The target is an acyl carrier protein from Pseudomonadota.

Target sequence: MSERITKNEIRGRLVDMVAHALESPPQGIRCDILLSKLGVDSMAVVDMSAQLEAWLHMEIEPTIVWDYPTIDAMASYLEEQYLARASLS

Starting nanobody, numbered sequentially along its chain: QVQLVESGGRLVQTGGSLRLSCAASGDISGFYLQGWFRQAPGKEREFVAAIRVSSGNTYYADSVAGRFTISRDNAKNTVALQMNSLKPEDTAIYYCAALARRGPSGFTMYWGQGTQVTVSS

Predicted structure:
Amino acid sequence: MSERITKNEIRGRLVDMVAHALESPPQGIRCDILLSKLGVDSMAVVDMSAQLEAWLHMEIEPTIVWDYPTIDAMASYLEEQYLARASLS
Amino acid sequence: QVQLVESGGRLVQTGGSLRLSCAASGDISGFYLQGWFRQAPGKEREFVAAIRVSSGNTYYADSVAGRFTISRDNAKNTVALQMNSLKPEDTAIYYCAALARRGPSGFTMYWGQGTQVTVSS
Repeated sequence: MSERITKNEIRGRLVDMVAHALESPPQGIRCDILLSKLGVDSMAVVDMSAQLEAWLHMEIEPTIVWDYPTIDAMASYLEEQYLARASLS
Repeated sequence: QVQLVESGGRLVQTGGSLRLSCAASGDISGFYLQGWFRQAPGKEREFVAAIRVSSGNTYYADSVAGRFTISRDNAKNTVALQMNSLKPEDTAIYYCAALARRGPSGFTMYWGQGTQVTVSS
């Protein structure tokens, strides 16, 4: 029953967090649009980084949005980091 | 209860330096990140700098990287922000912030009262 967290699961979790931050339905959240253009502010990003760190059991920069500013880019980065540290969960 | 108390904000000239301080008290047991946000007139509150409690790792917004330094005194639960090479666009109310883990998946952000920094040309 144990399965590794997939990129699609990471993307889905990011969509849910962004939807929560925007108080919007998750179905309308575009994964290829800058988070700043979606209306996600830096306070929400800091909170998201902490939630992701707790979930993935790895250190995640509160500044992640500067380098990976869309849900798709962030998901790709997080998957790469997760696979490098997957034995630690 | 958590209390964050800032000090050190004032008027300085462009190119000047300033050090902000923040003392934390109360239920600090779950502190995860401590740091600073700022809010300029007519703008939303934006991230400035943070320090990770467990490791001491530091993080900076691009607009302040290389000019600002965050530090933490673990024994006193005090966070400082050294601000060098100040510019008029650094003018803002600076808020001390702490992000604390409060439960298995819950986080709470605590805020200080804010301290005004004004950088004159």

All structures and outcomes here are computed predictions, untested by experiment.

## Candidate 1: Met109Tyr

What consequence does Met109Tyr, in the binder's CDR3, have for binding?

Result: Predicted binding becomes stronger. Methionine rests against target Val46, whereas tyrosine lies against target Met43 and hydrogen-bonds to its backbone. Adding a polar anchor to a hydrophobic contact probably helps. This candidate becomes the reference, the best design so far, on which further replacements are made.

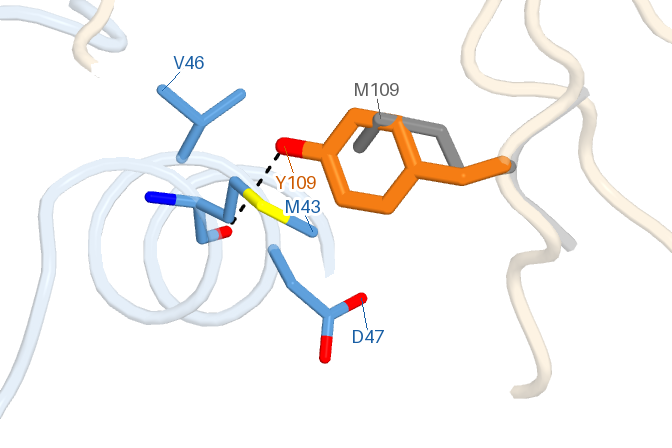
Met109Tyr near target Met43, Val46 and Asp47, with the old side chain gray, the new one orange and target residues blue. Only one of the repeated predictions is pictured each time, with dashes for its possible hydrogen bonds; a bond that most other predictions lack is treated as absent in the text.

## Candidate 2: Leu33Arg

Does Leu33Arg, in CDR1, make the association with the target less stable?

Result: Yes, it is predicted to become much less stable. Leucine sits against target Pro62, and with arginine no reliable binding arrangement emerges. A long, charged side chain presumably suits this nonpolar contact poorly.

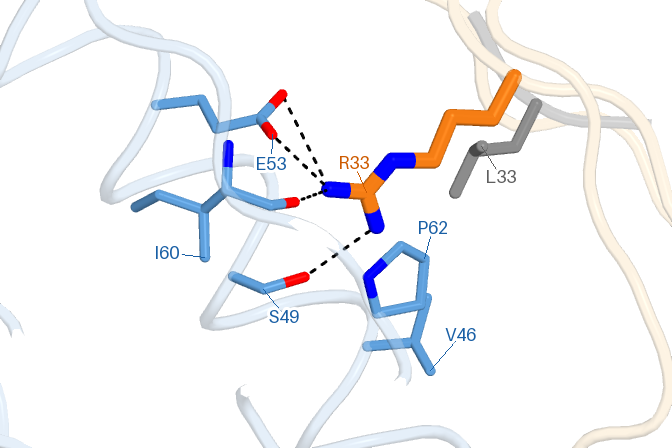
Leu33Arg near target Val46, Glu53 and Pro62.

## Candidate 3: Tyr59Arg

Could Tyr59Arg, in CDR2, weaken the interaction with the target?

Result: Yes, the prediction is a severe weakening. The binder's tyrosine covers target Glu61 and Pro62, while the arginine version cannot be placed with confidence. Despite the nearby acids, a ring seems to serve this loop better than a positive charge.

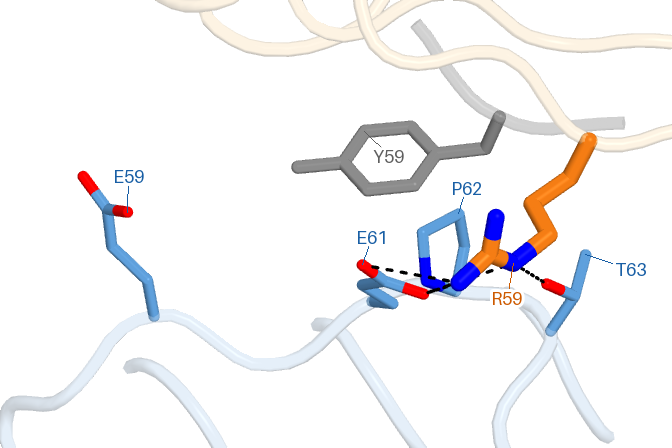
Tyr59Arg near target Glu59, Glu61 and Pro62.

## Candidate 4: Leu33Val

Is the Leu33Val variant an improvement over the reference?

Result: No, it is a large step backward in predicted binding, and its position on the target is uncertain. Valine is nonpolar but shorter than leucine, so it may fail to reach target Pro62. Hydrophobicity alone appears insufficient.

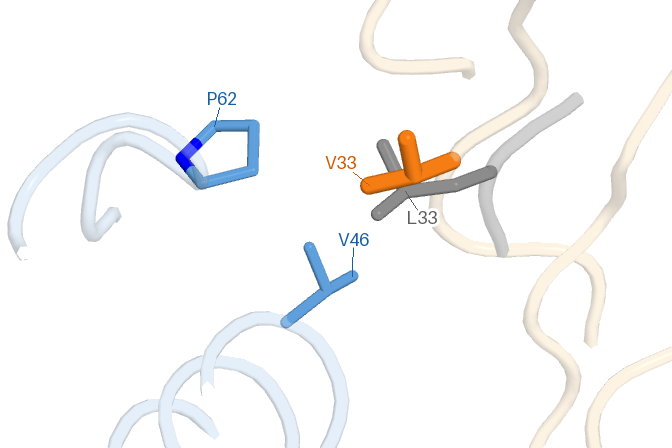
Leu33Val near target Val46 and Pro62.

## Candidate 5: Arg52Lys

What does Arg52Lys, in CDR2, do to binding?

Result: Binding is expected to strengthen. Arginine forms a salt bridge with target Glu53, leans on target Glu59 and hydrogen-bonds to the backbone of target Ile60. Lysine keeps all this and also bridges to Glu59. Its compact charged tip may fit better between the acids, although arginine reaches both in the starting design, so the extra bridge is an incomplete explanation. Lys52 joins the reference.

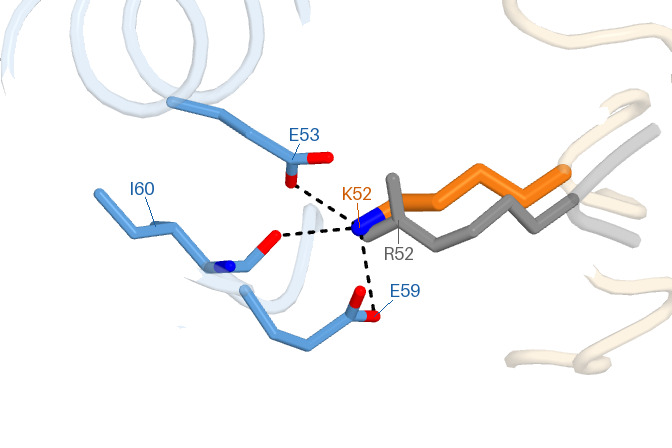
Arg52Lys near target Glu53, Glu59 and Ile60.

## Candidate 6: Tyr32Phe and Leu99Tyr

Do Tyr32Phe in CDR1 and Leu99Tyr in CDR3 together destabilize the association?

Result: Yes, the modelled association is far less stable. Phe32 still touches target Ala50 and Glu53 but lacks the hydroxyl that bonded to Glu53. Tyr99 gives up leucine's contact with target Val46, instead touching target Asp47 and Ala50 and hydrogen-bonding to Asp47. Binder Phe47 also loses Val46. Uncovering that valine may be costly, but neither replacement can be blamed separately.

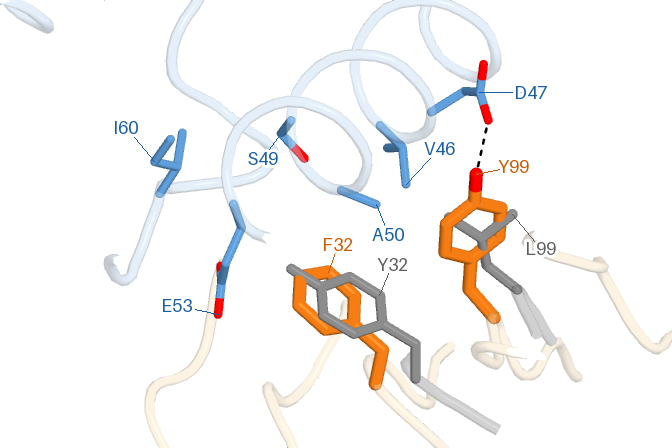
Tyr32Phe and Leu99Tyr near target Val46, Asp47, Ala50 and Glu53.

## Candidate 7: Tyr32Asp

Could Tyr32Asp weaken the interaction?

Result: Yes, it is predicted to weaken it greatly, and no dependable complex is obtained. Tyrosine lies against target Ala50 and Glu53 and hydrogen-bonds to the latter. Aspartate removes the ring and would bring a negative charge near that glutamate, both plausible penalties.

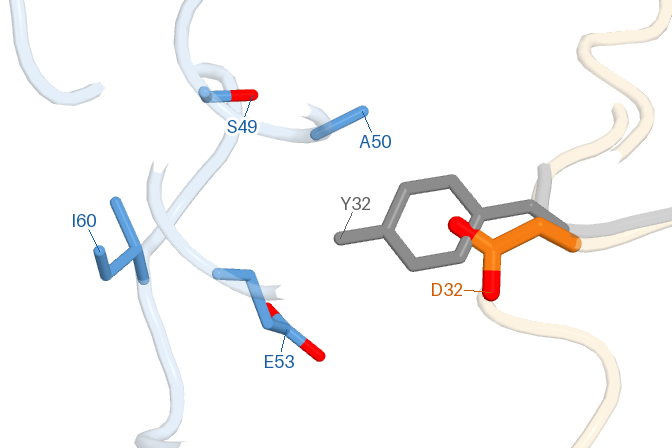
Tyr32Asp, overlaid on the earlier design's pose, near target Ala50 and Glu53.

## Candidate 8: Tyr109Leu

Does Tyr109Leu improve on the reference?

Result: No, predicted binding falls sharply, with no trustworthy placement on the target. Leucine cannot make tyrosine's hydrogen bond to the backbone of target Met43. The original methionine manages without that bond, so leucine's shorter, branched shape may also count against it.

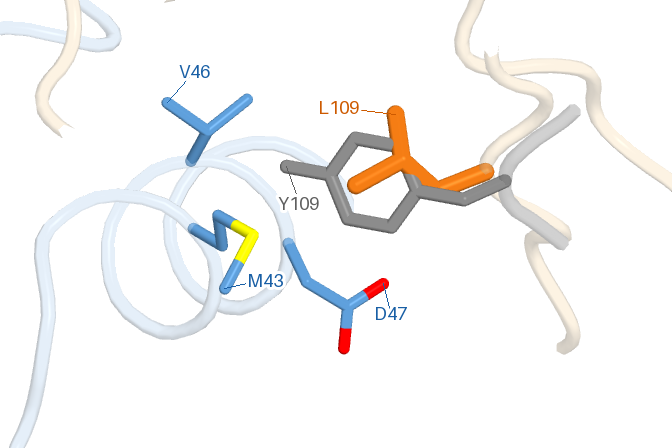
Tyr109Leu near target Met43, Val46 and Asp47.

## Candidate 9: Asn57Lys and Tyr59Val

What consequence do Asn57Lys and Tyr59Val, both in CDR2, have for binding?

Result: Predicted binding becomes much weaker, and the arrangement of the complex is unresolved. In the reference, Asn57 only grazes target Glu59, while binder Tyr59 hydrogen-bonds to that acid and covers target Glu61 and Pro62. Losing the ring is the likelier cause, echoing Tyr59Arg, though the paired change leaves this open.

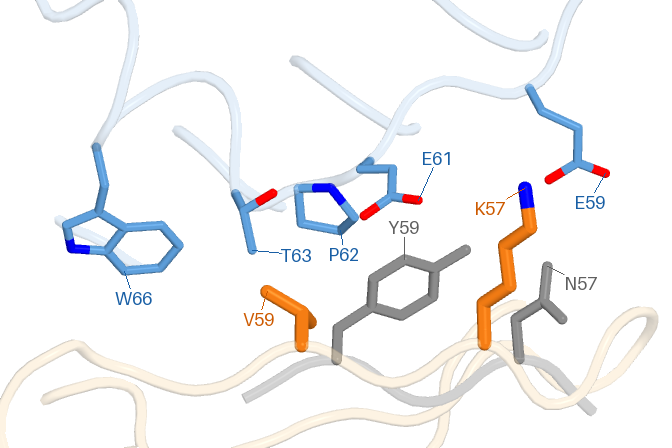
Asn57Lys and Tyr59Val near target Glu59, Glu61 and Pro62.

## Candidate 10: Tyr32His

Does Tyr32His make the association less stable?

Result: No, it is predicted to become more stable. Histidine keeps tyrosine's contact with target Ala50 but drops both the packing and the hydrogen bond with target Glu53. The contacts do not explain the gain; a smaller polar ring may simply sit more comfortably beside this helix. His32 is carried forward.

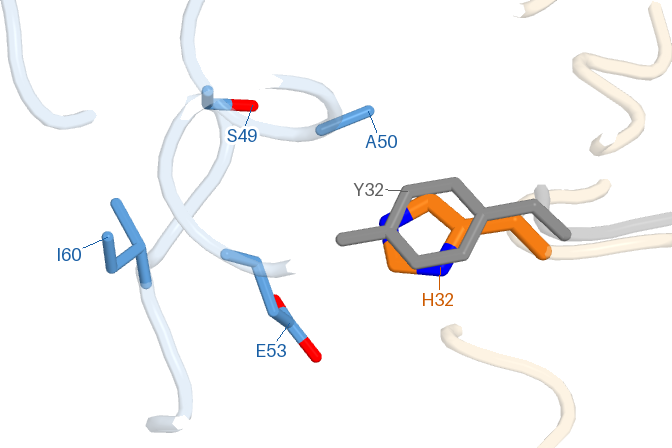
Tyr32His near target Ala50 and Glu53.

## Candidate 11: Ser105Thr and Gly106Thr

Could Ser105Thr and Gly106Thr, in CDR3, weaken the interaction?

Result: Unlikely; the prediction is that they strengthen it. Ser105 only brushes target Gln51 and Ala54, whereas Thr105 settles against target Ala54 and Trp55, where its extra methyl group could suit the nonpolar surface. Position 106 makes no lasting contact before or after, though threonine might stiffen the loop. The credit belongs to the pair, and both enter the reference.

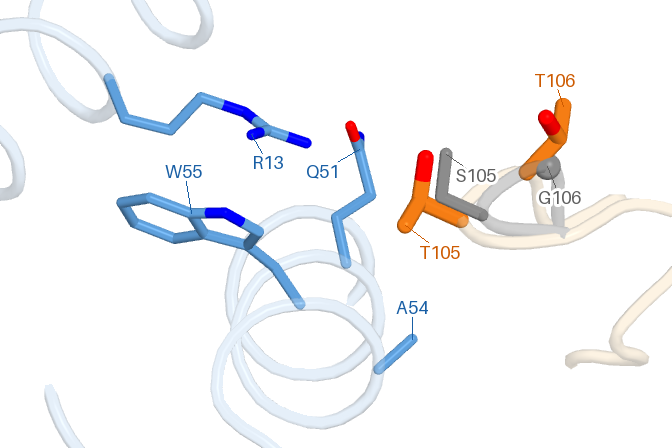
Ser105Thr and Gly106Thr near target Gln51, Ala54 and Trp55.

## Candidate 12: Leu33Ile

Is the Leu33Ile variant a better binder than the reference?

Result: No, it is a step backward in the prediction. Leucine's packing against target Pro62 gives way to glancing contacts with Pro62 and target Val46. Binder His32 also leaves target Ala50 and hydrogen-bonds to target Glu53. Isoleucine, like valine, branches close to the backbone, which suggests that leucine's shape matters here.

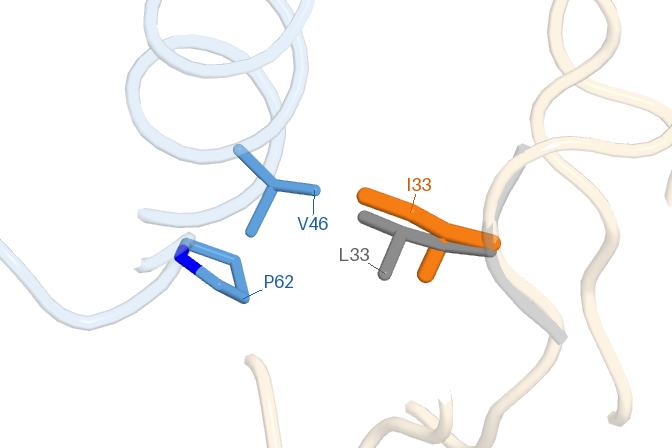
Leu33Ile near target Val46 and Pro62.

## Candidate 13: Lys52Arg and Tyr109Leu

How do Lys52Arg and Tyr109Leu together affect binding?

Result: Computed binding becomes far weaker. Arg52 retains all of lysine's contacts, but Leu109 loses the hydrogen bond to target Met43 and scarcely reaches that residue. Binder His32, Leu99 and Thr105 lose target Ala50, Val46 and Ala54 respectively, while His32 gains a bond to target Glu53. Leu109 is the main suspect, given its effect alone, although arginine may contribute.

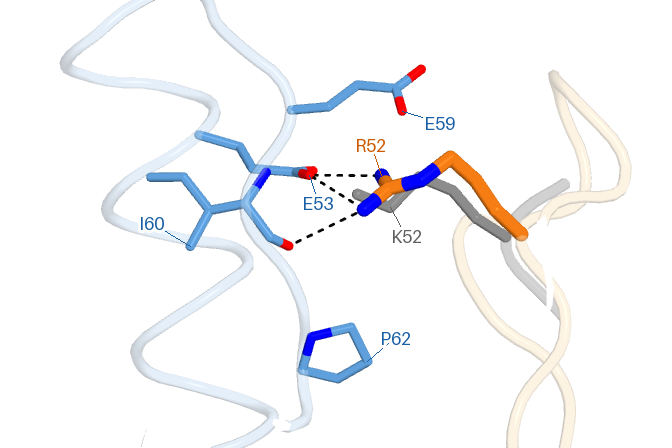
Lys52Arg near target Glu53, Glu59 and Ile60.

## Candidate 14: Lys52Tyr

Does Lys52Tyr make the association less stable?

Result: Yes, predicted stability drops steeply, and no convincing binding mode remains. Tyrosine cannot reproduce lysine's salt bridges to target Glu53 and Glu59, and its large ring may crowd the place where lysine bonds to the backbone of target Ile60.

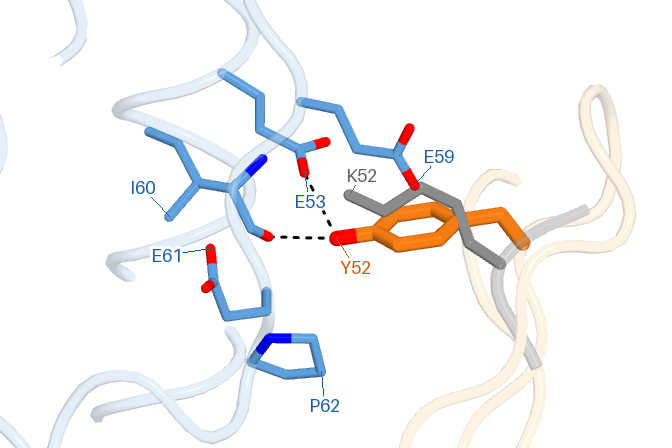
Lys52Tyr near target Glu53, Glu59 and Ile60.

## Candidate 15: Lys52His

Could Lys52His weaken the interaction?

Result: Unlikely; predicted binding stays similar. The salt bridges and the bond to target Ile60 disappear, but histidine touches target Glu53 and Glu59 and hydrogen-bonds to Glu53. Binder His32 also gains contact with Glu53, and binder Ser55 bonds to Glu59. These neutral interactions apparently compensate, so tyrosine's trouble is probably more than missing charge. The reference keeps Lys52.

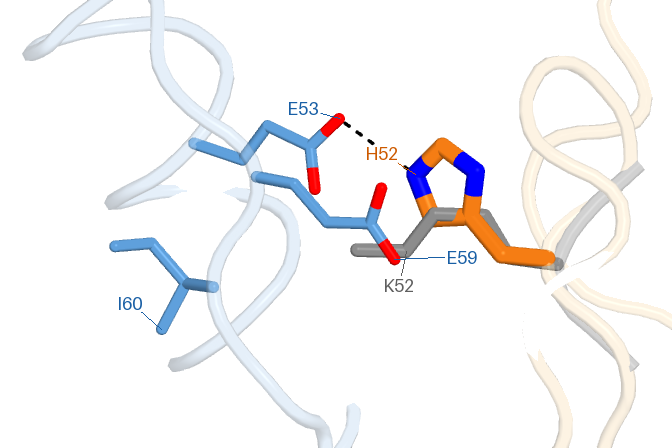
Lys52His near target Glu53, Glu59 and Ile60.

## Candidate 16: Asn57Arg

Is the Asn57Arg variant an improvement over the reference?

Result: No, its predicted binding is on par. Asparagine hardly meets target Glu59, while arginine lies against it and forms a salt bridge. That acid already pairs with binder Lys52, so a second positive partner may add little. Asn57 stays.

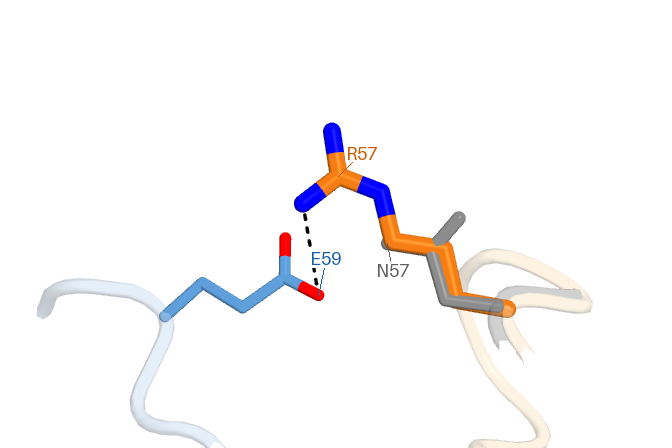
Asn57Arg near target Glu59.

## Candidate 17: Ser55Gly and Phe107Leu

What consequence do Ser55Gly in CDR2 and Phe107Leu in CDR3 have for binding?

Result: Binding is expected to become much weaker. Gly55 loses serine's faint contact with target Glu59. Leu107 keeps target Ala50 and Gln51 but, unlike phenylalanine, misses target Ala54, and binder Thr105 leaves target Ala54 and Trp55. New hydrogen bonds, from binder His32 to target Glu53 and binder Arg101 to the Ala50 backbone, do not compensate. Reduced coverage of the helix is a plausible cause, but the two replacements cannot be separated.

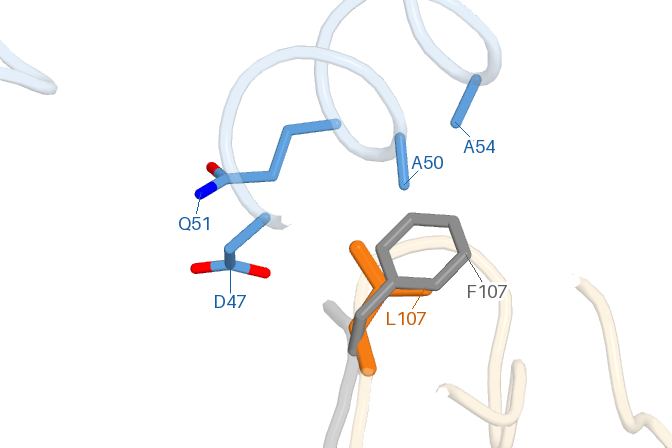
Phe107Leu near target Ala50, Gln51 and Ala54.

## Candidate 18: Arg101Ile

Does Arg101Ile, in CDR3, destabilize the association?

Result: Yes, the modelled complex becomes far less stable. Arginine only skims target Ala54, and isoleucine makes no consistent contact. Elsewhere, binder Thr105 loses target Ala54 and Trp55, and binder Arg45 loses target Met43, although binder Tyr109 gains target Val46 and His32 bonds to target Glu53. Arg101 may therefore act indirectly, by supporting the shape of CDR3.

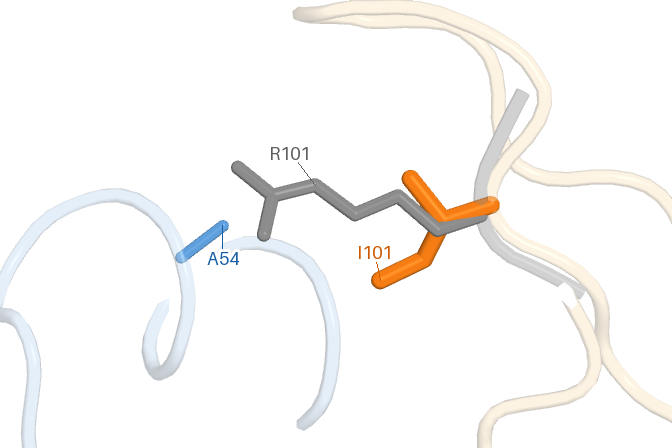
Arg101Ile near target Ala54.

## Candidate 19: Ser55Thr

Could Ser55Thr, in CDR2, weaken the interaction?

Result: Unlikely; predicted binding is about the same. Both side chains make only marginal contact with target Glu59, so the added methyl group seems to matter little. The reference keeps Ser55.

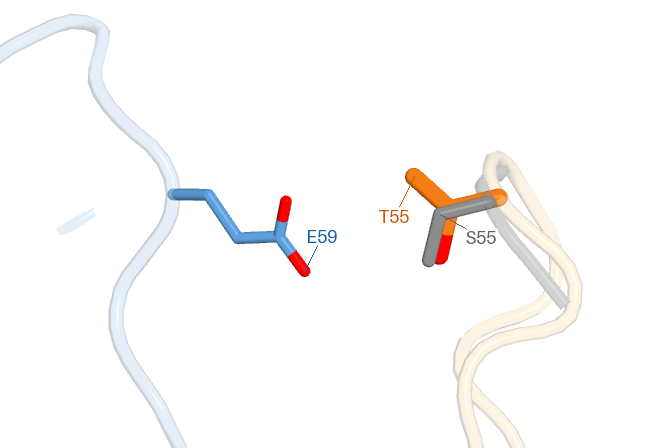
Ser55Thr near target Glu59.

## The final design

The best design overall is candidate 11, which carries Tyr32His, Arg52Lys, Ser105Thr, Gly106Thr and Met109Tyr. It is predicted to bind far better than the starting nanobody, with a confidently modelled interface.

Final sequence: QVQLVESGGRLVQTGGSLRLSCAASGDISGFHLQGWFRQAPGKEREFVAAIKVSSGNTYYADSVAGRFTISRDNAKNTVALQMNSLKPEDTAIYYCAALARRGPTTFTYYWGQGTQVTVSS

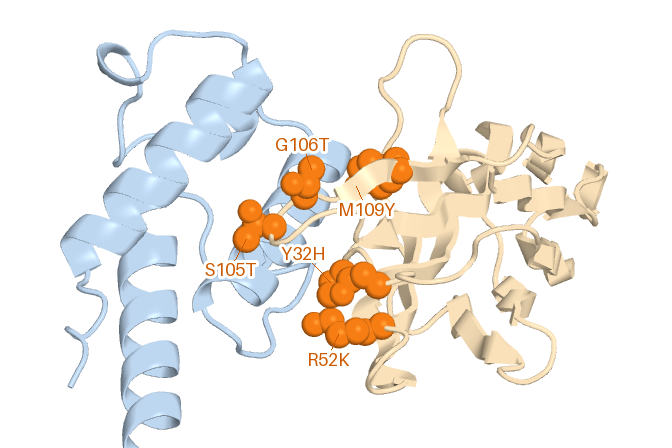
The final complex, with the target pale blue, the binder pale orange and side chains that differ from the start as orange spheres.

## What does this target want from a binder?

The predictions favor close, largely nonpolar coverage of the target's helical surface. Binder Tyr109 supplies a ring and a backbone hydrogen bond at target Met43, and Leu99 covers target Val46. His32 offers a small ring to target Ala50, while Phe107 and Thr105, the latter introduced with Thr106, extend coverage to target Ala54 and Trp55. The framework contributes too, though no candidate varies it: Phe37, Arg45 and Trp111 surround target Met43, and Phe47 and Ala61 meet target Trp66.

At the neighboring target loop, the predictions favor binder Leu33 and an aromatic Tyr59 against target Pro62. Binder position 52 does best with lysine or histidine engaging target Glu53 and Glu59.

They disfavor arginine, valine or isoleucine at binder position 33, arginine at 59, aspartate at 32, tyrosine at 52, leucine at 109 and isoleucine at 101. Extra polar contacts are no guarantee of progress: the Arg57 salt bridge brings no predicted gain, and several candidates that acquire hydrogen bonds while losing packing fare worse.